# Designing a minibinder against bacterial thioredoxin

An exposed tryptophan, just ahead of the active-site cysteines, is the landmark of this site on bacterial thioredoxin. The binder designed against it is a helical miniprotein of 70 residues. All structures and outcomes here are computed, and none has been tested by experiment.

Target sequence: MNEITDNTYKDELAVIQPVILDFWAPWCQPCHAIAPVVEAIAAKYQDRIKICKVNADDNPLLTVKYDVRGLPTLILIKNSRAIDRRVGLVSQTHIESMIDHHSPTAALDEVTHAI

Starting design: NEYNYDAEEVLKAYELSKKMKVRAFFKELRKMKLSRATRRMVIRLVKARLRLRPPFFPPEDLALAEEEEQ

Computed backbone of the complex, before any changes:
Amino acid sequence: MNEITDNTYKDELAVIQPVILDFWAPWCQPCHAIAPVVEAIAAKYQDRIKICKVNADDNPLLTVKYDVRGLPTLILIKNSRAIDRRVGLVSQTHIESMIDHHSPTAALDEVTHAI
Amino acid sequence: NEYNYDAEEVLKAYELSKKMKVRAFFKELRKMKLSRATRRMVIRLVKARLRLRPPFFPPEDLALAEEEEQ
Repeated sequence: MNEITDNTYKDELAVIQPVILDFWAPWCQPCHAIAPVVEAIAAKYQDRIKICKVNADDNPLLTVKYDVRGLPTLILIKNSRAIDRRVGLVSQTHIESMIDHHSPTAALDEVTHAI
Repeated sequence: NEYNYDAEEVLKAYELSKKMKVRAFFKELRKMKLSRATRRMVIRLVKARLRLRPPFFPPEDLALAEEEEQ
């Protein structure tokens, strides 16, 4: 998974796909617990979303920009705008529901529209 | 810099803040030659850090940061 910093985020977020920012810190035990869940989602959704990690200790401008007040925080970004977030130790199902709610499968939509 | 602050100076001062007691850091911050916008952003970042890492910091540290912001 890609790491984003206060110095690189503008380029990393300039993409067509929705982006998930995973805010974490080394001292955050629930952040370590959610990491395998986030990795599984990255593999499952690899062509639909971009998942990036942000170390909140090392990237205070991003942390303030997105008003991150607890860890872990997952922020869904679409069209360069934060449109949803989940805070704390959340299940894989809850993260997938967030993704699917805001970004349904485009191929399915195209097939149903073709009539 | 969309807030008219110097991001390099902000981040440099922020890294110093992580290595000092909060009261000592604000004493040093007053000695630095920073624009008002840059100084305000440094204080904002320090406040955010103090809030993010509970209960690592005593309440007086956050109060000091709020006073410095004024």

At the start, R53 in binder helix 3 lies against that tryptophan, target W27, while L52 rests on the target loop R69–L71. Binder L11 and Y14 (helix 1), with M41, R44 and L45 (helix 3), cover a hydrophobic patch formed by target P60, L61 and V64.

Each variant is made from the reference, the best design up to that point, and its changes are kept only if it becomes the new reference. Residues belong to the binder unless marked as the target's.

## The hydrophobic patch and the adjoining loops

Variant 1 combines A7I, V10I and A48G and ranks worse than the starting design. The larger helix 1 side chains still only graze target L61, and G48 gives up a light touch on target V64. Glycine may also make helix 3 less stable.

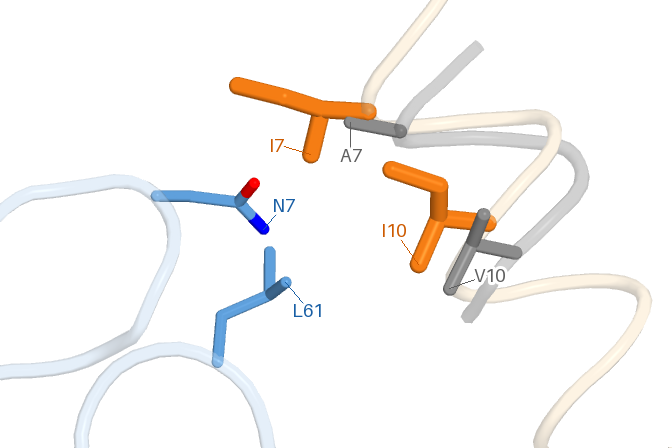
A7I and V10I near target N7 and L61, with old side chains in gray, new ones in orange and target residues in blue. These views use one predicted model apiece and draw its polar contacts as dashes; only those that persist from model to model count as bonds in the text.

A7S, L11I and L52E give a predicted loss in variant 2. The binder adopts a different pose, with S7 hydrogen-bonding to target D67 and I11 lying on target V64. E52 leaves the target's R69–L71 loop and merely brushes target N7, plausibly because a carboxylate is costly to bury where leucine sat.

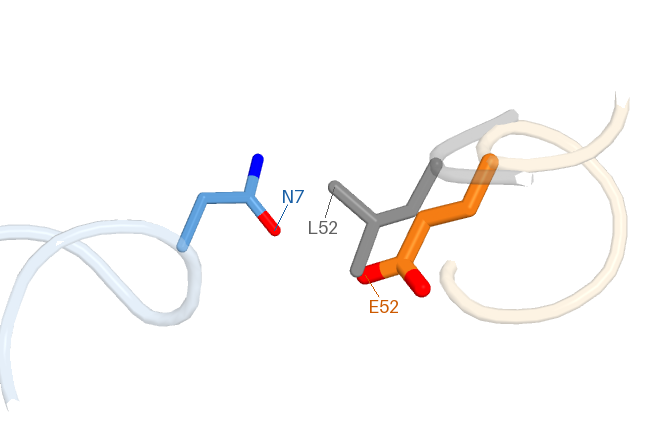
L52E and target N7, with the old binder overlaid on the new pose.

Variant 3, with Y14M, L52M and R53H, scores far below the reference. The calculation finds no reliable placement for the binder. The side chains resting on target P60, R69–L71 and W27 are replaced together, so their effects cannot be separated.

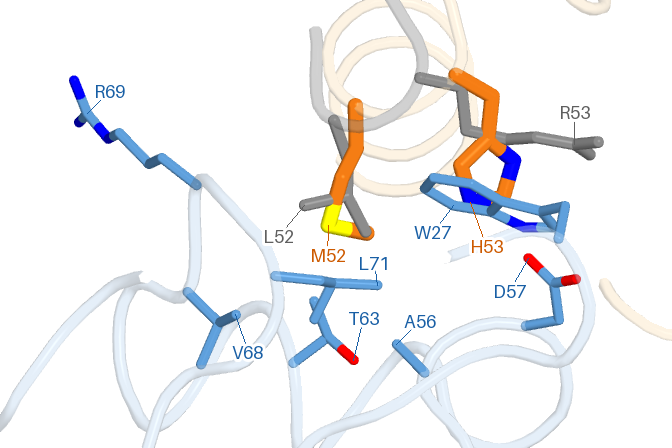
L52M and R53H among target W27, V68, R69 and L71.

V42I, R49H and P54Y, all in helix 3, bring a large predicted gain, and variant 4 becomes the reference. H49 hydrogen-bonds to target D57, where arginine had no lasting contact, and Y14 gains a hydrogen bond to that aspartate's backbone. E15 now sits near the like charge of target D58. Neither I42 nor Y54 holds a target contact, although removing a proline may steady the helix.

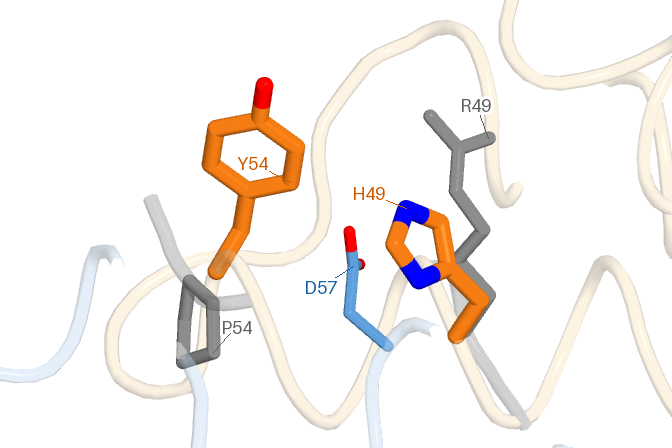
R49H and P54Y with target D57.

Variant 5 carries Y5H, L45E and A48P and is strongly disfavored by the calculation. No dependable pose emerges. In the reference, loop residue Y5 lies on target L61 and L45 spans the hydrophobic patch. A charge facing that patch and a proline within helix 3 are both likely liabilities.

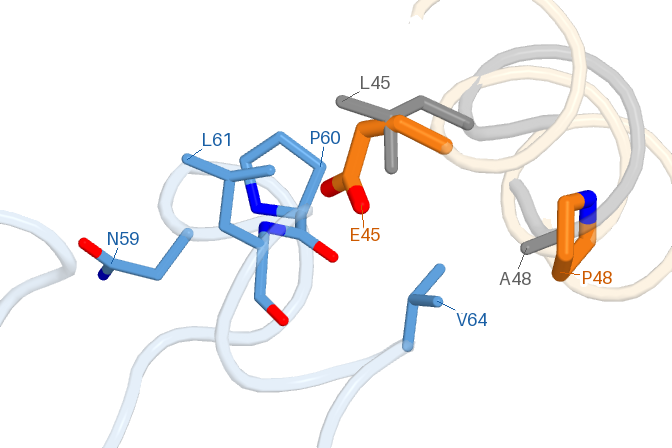
L45E and A48P overlaid on the earlier pose, beside target P60, L61 and V64.

With H49N, L52W and R53L in variant 6, predicted affinity decreases sharply. The binder's position becomes uncertain once the histidine bonded to target D57 and the arginine on target W27 are gone. Tryptophan may also be too bulky for leucine's place against target V68–L71.

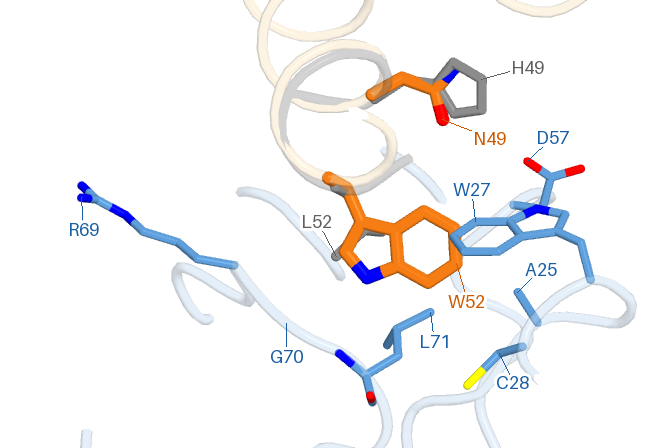
L52W and H49N overlaid on the earlier pose, near target W27, D57, R69 and L71.

Y14Q, A48L and R53K make variant 7 rank far worse. It has no trustworthy pose. Glutamine lacks the ring that Y14 lays on target P60, and lysine keeps the charge of R53 but not the flat guanidinium group that may suit target W27. The effect of enlarging A48, beside target V64, is unclear.

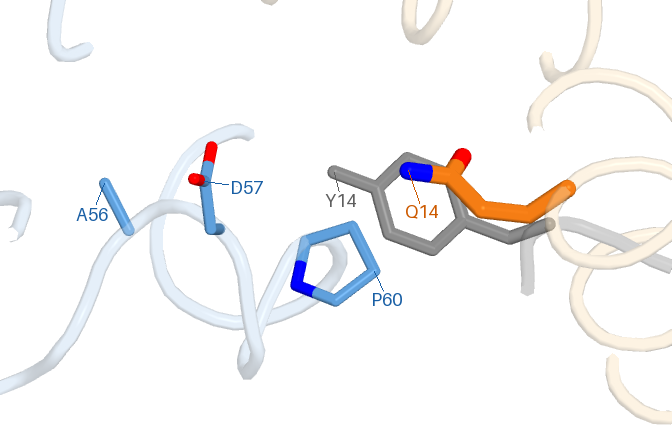
Y14Q next to target A56, D57 and P60.

## The aspartate pair and the face of helix 3

Variant 8 introduces L11Y, K18H and L52I and scores below the reference. K18, in helix 1, forms salt bridges with target D57 and D58 and a hydrogen bond to the D57 backbone, whereas the shorter, mostly neutral histidine hardly reaches D57. Y11 bonds to target D6 and I52 stays on the target's V68–L71 loop, but Y5 and M41 leave target L61. The lost contacts seem to outweigh the new ones.

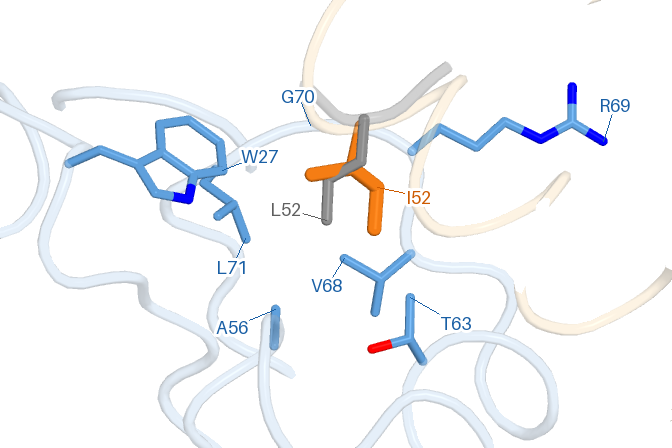
L52I amid target W27, T63, V68, R69 and L71.

A large predicted loss follows L11M, M41V and R44F in variant 9. F44 keeps arginine's contact with target V64, but M11 retains only target P60 and the shorter V41 no longer reaches target L61. Y5 also comes off target L61, and L45 off target V64, suggesting that thinner coverage of the patch is the cost.

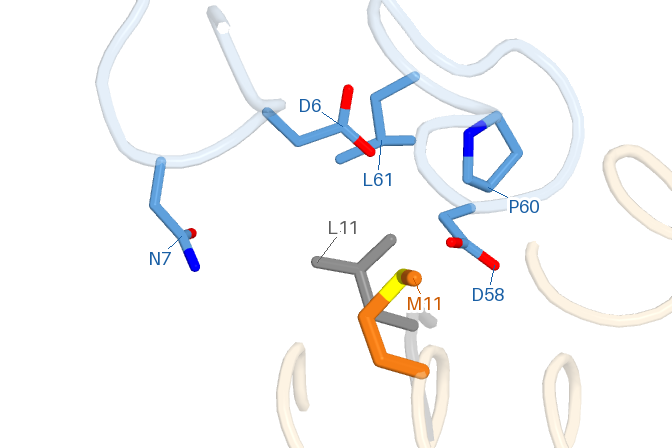
L11M with target D58, P60 and L61.

Variant 10, with E15Q, L52F and R53L, ranks far worse. The complex cannot be modelled with confidence. Neutralizing E15 should ease repulsion from target D58, but any benefit is apparently outweighed by the changes facing target V68–L71 and W27.

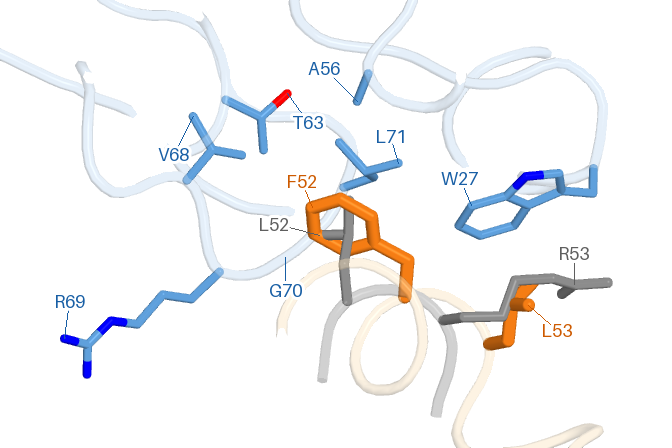
L52F and R53L beside target W27 and V68–L71.

The calculation strongly disfavors K18D, L45F and L52Y in variant 11, and yields no convincing pose. D18 puts a negative charge where lysine paired with two target aspartates, and the aromatic rings may crowd surfaces that leucines fit.

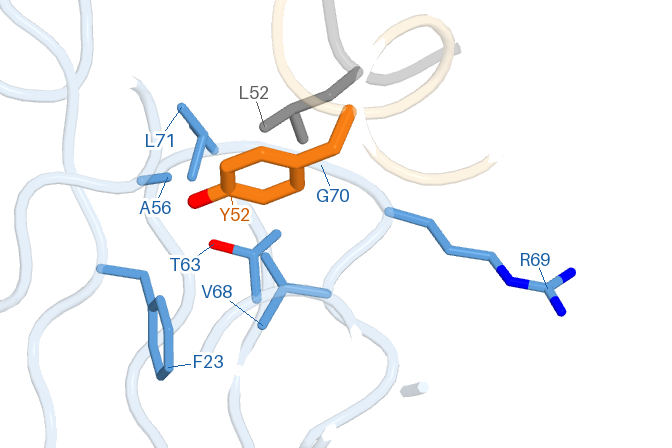
L52Y overlaid on the earlier pose, with target F23, T63 and V68–L71.

Variant 12 brings together E15K, L45P and L52F and scores far below the reference. Its placement is unresolved. K15 could in principle complement target D58, but proline removes the leucine spanning the patch and probably distorts helix 3, while position 52 again carries a ring.

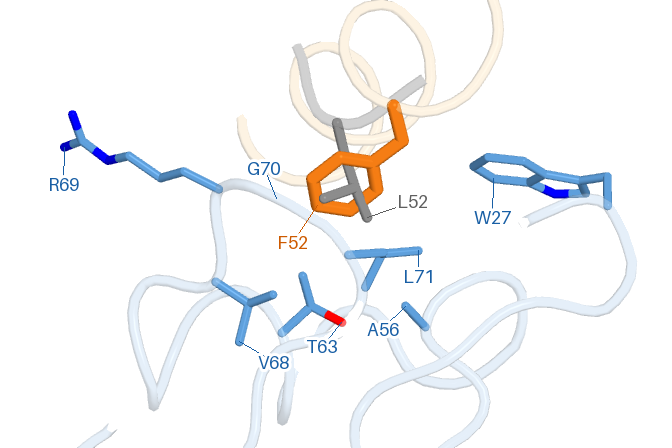
L52F near target W27, T63 and V68–L71.

## The tryptophan region and the helix 1 edge

With L11K, Y54R and P55Q, predicted affinity increases, making variant 13 the reference. K11 trades leucine's packing on target P60 and L61 for a hydrogen bond to the backbone of target D58, and Y5 leaves target L61. In helix 3, R54 makes no stable contact, but Q55 adds a hydrogen bond to the backbone of target L71. The unchanged F56 now settles on target W27, C28 and P30, perhaps because removing the neighboring proline lets this segment adjust.

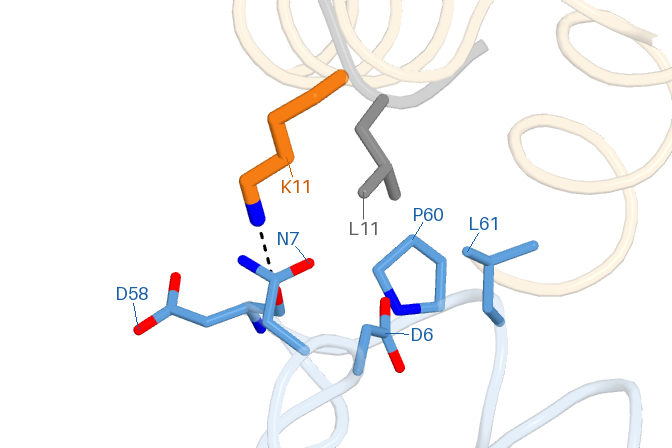
L11K beside target D58, P60 and L61.

K11R, Q55S and F56T produce a large predicted loss in variant 14. None of the new side chains keeps hold of the target, so the backbone hydrogen bonds to target D58 and L71 vanish along with the phenyl ring's packing. F57, in the loop after helix 3, also loses target W27, and K18 its salt bridge to target D57. Serine and threonine are probably too short to reach across.

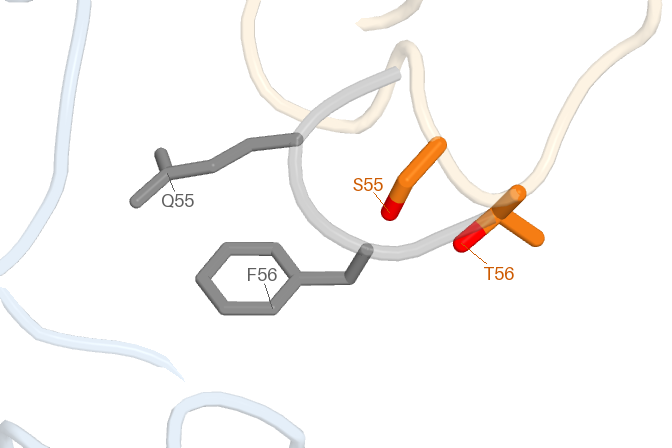
F56T and Q55S, with the old binder overlaid on the new pose.

Variant 15, carrying K11R, A48L and R53M, ranks worse. R11 keeps the bond to the backbone of target D58 and adds a salt bridge to target D6. L48 reaches target T63, V64 and R69, and M53 stays on target W27. These contacts look favorable and do not explain the result.

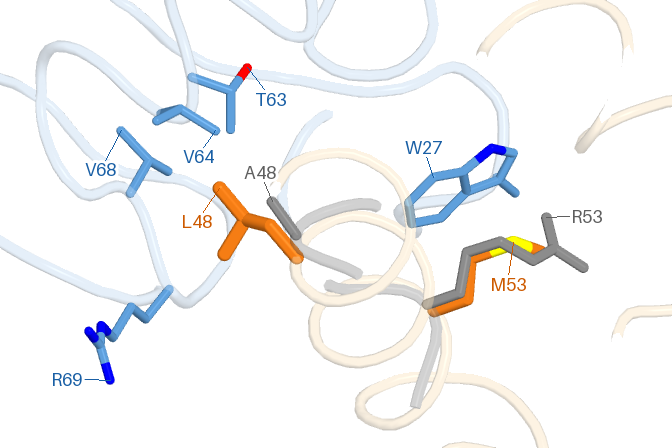
A48L and R53M with target W27, T63, V64 and R69.

Y14W, E15L and F56V put variant 16 far below the reference. W14 still covers target P60 but loses tyrosine's hydrogen bond and packing at target D57. V56 has no lasting contact and F57 slips off target W27. Removing the like charge near target D58 does not appear to compensate.

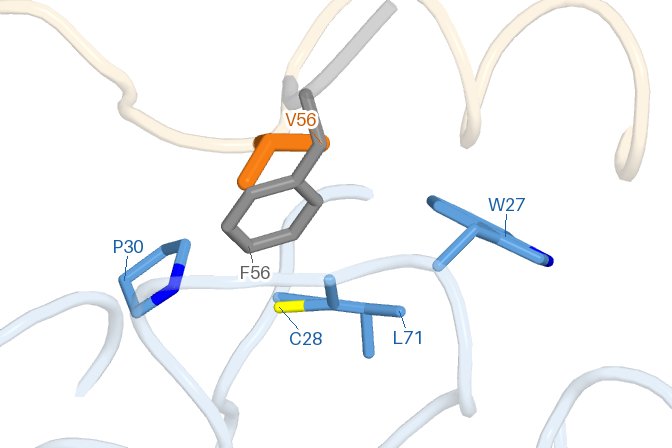
F56V near target W27, C28, P30 and L71, with the old binder overlaid on the new pose.

For K18R, A48V and L52F in variant 17, predicted affinity decreases steeply. No pose is well supported. Arginine preserves the charge facing the target aspartates, so suspicion falls more on the ring at 52 or the β-branched valine within helix 3, though neither is tested alone.

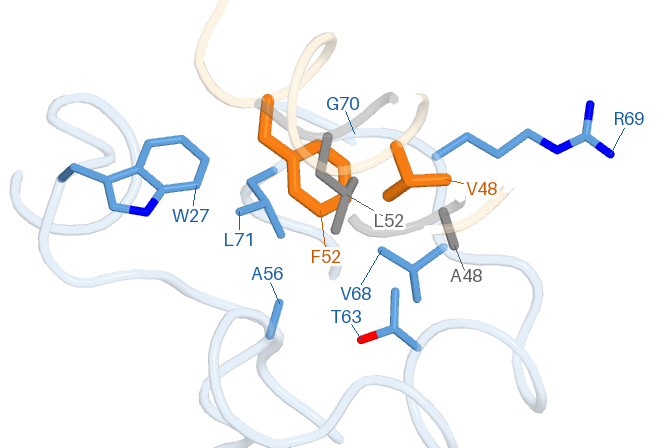
L52F and A48V among target W27, T63 and V68–L71.

Variant 18 combines E8K, K11L and Y14W and is disfavored by the calculation. Position 8 in helix 1 has no steady contact either way, and L11 returns to target P60 and L61 at the expense of the bond to target D58. W14 loses the hydrogen bond to target D57 and K18 its salt bridge there, pointing to a poorer fit on the acidic loop.

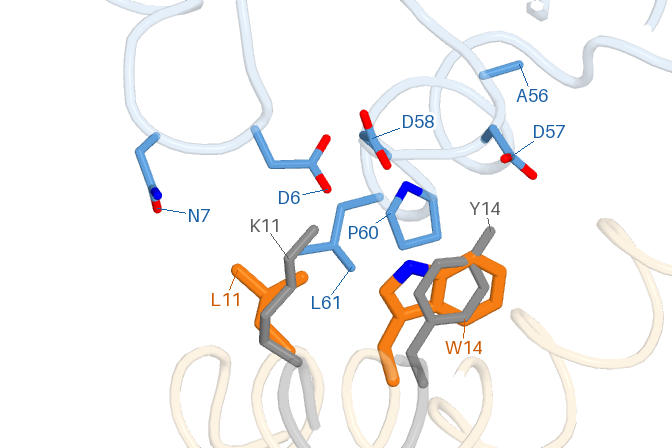
Y14W and K11L beside target D57, D58, P60 and L61.

## The interface as a whole

Variant 13 is the best design overall. It ranks far better than the start, has a confidently predicted interface, and carries L11K, V42I, R49H, P54R (by way of tyrosine) and P55Q.

Final design: NEYNYDAEEVKKAYELSKKMKVRAFFKELRKMKLSRATRRMIIRLVKAHLRLRRQFFPPEDLALAEEEEQ

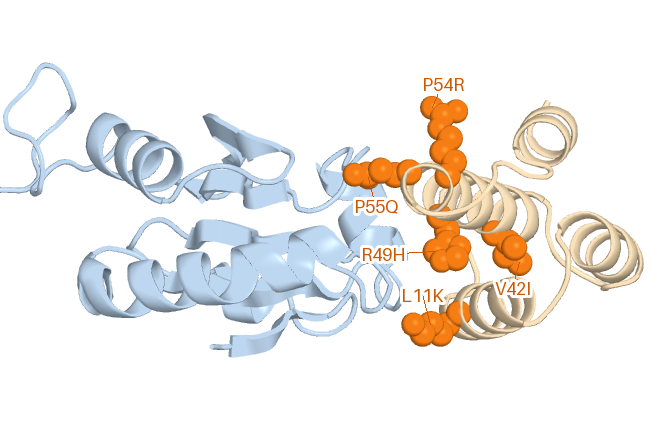
The final complex, with the target in pale blue, the binder in pale orange and side chains that differ from the start as orange spheres.

The predictions favor a binder that combines hydrophobic coverage with polar contacts to the target's loops, though every change comes in a group and single-position preferences are inferences. Target D57 and D58 are best met by hydrogen-bond donors and positive charge, supplied by K11, Y14, K18 and H49. The patch at target P60, L61 and V64 calls for nonpolar packing, centered on L45 and flanked by M41 and the long side chain of R44. Leucine at 52 suits target V68–L71, and Q55 reaches that loop's backbone. Around target W27, the calculation favors the aromatic F56 and F57 alongside R53.

The predictions argue against aromatic or acidic side chains at 45 and 52, tryptophan at 14, loss of the positive charge at 18, small residues at 56, and new prolines or glycines in helix 3. Alanine remains the choice at 48, where even a variant with added contacts scores below the reference.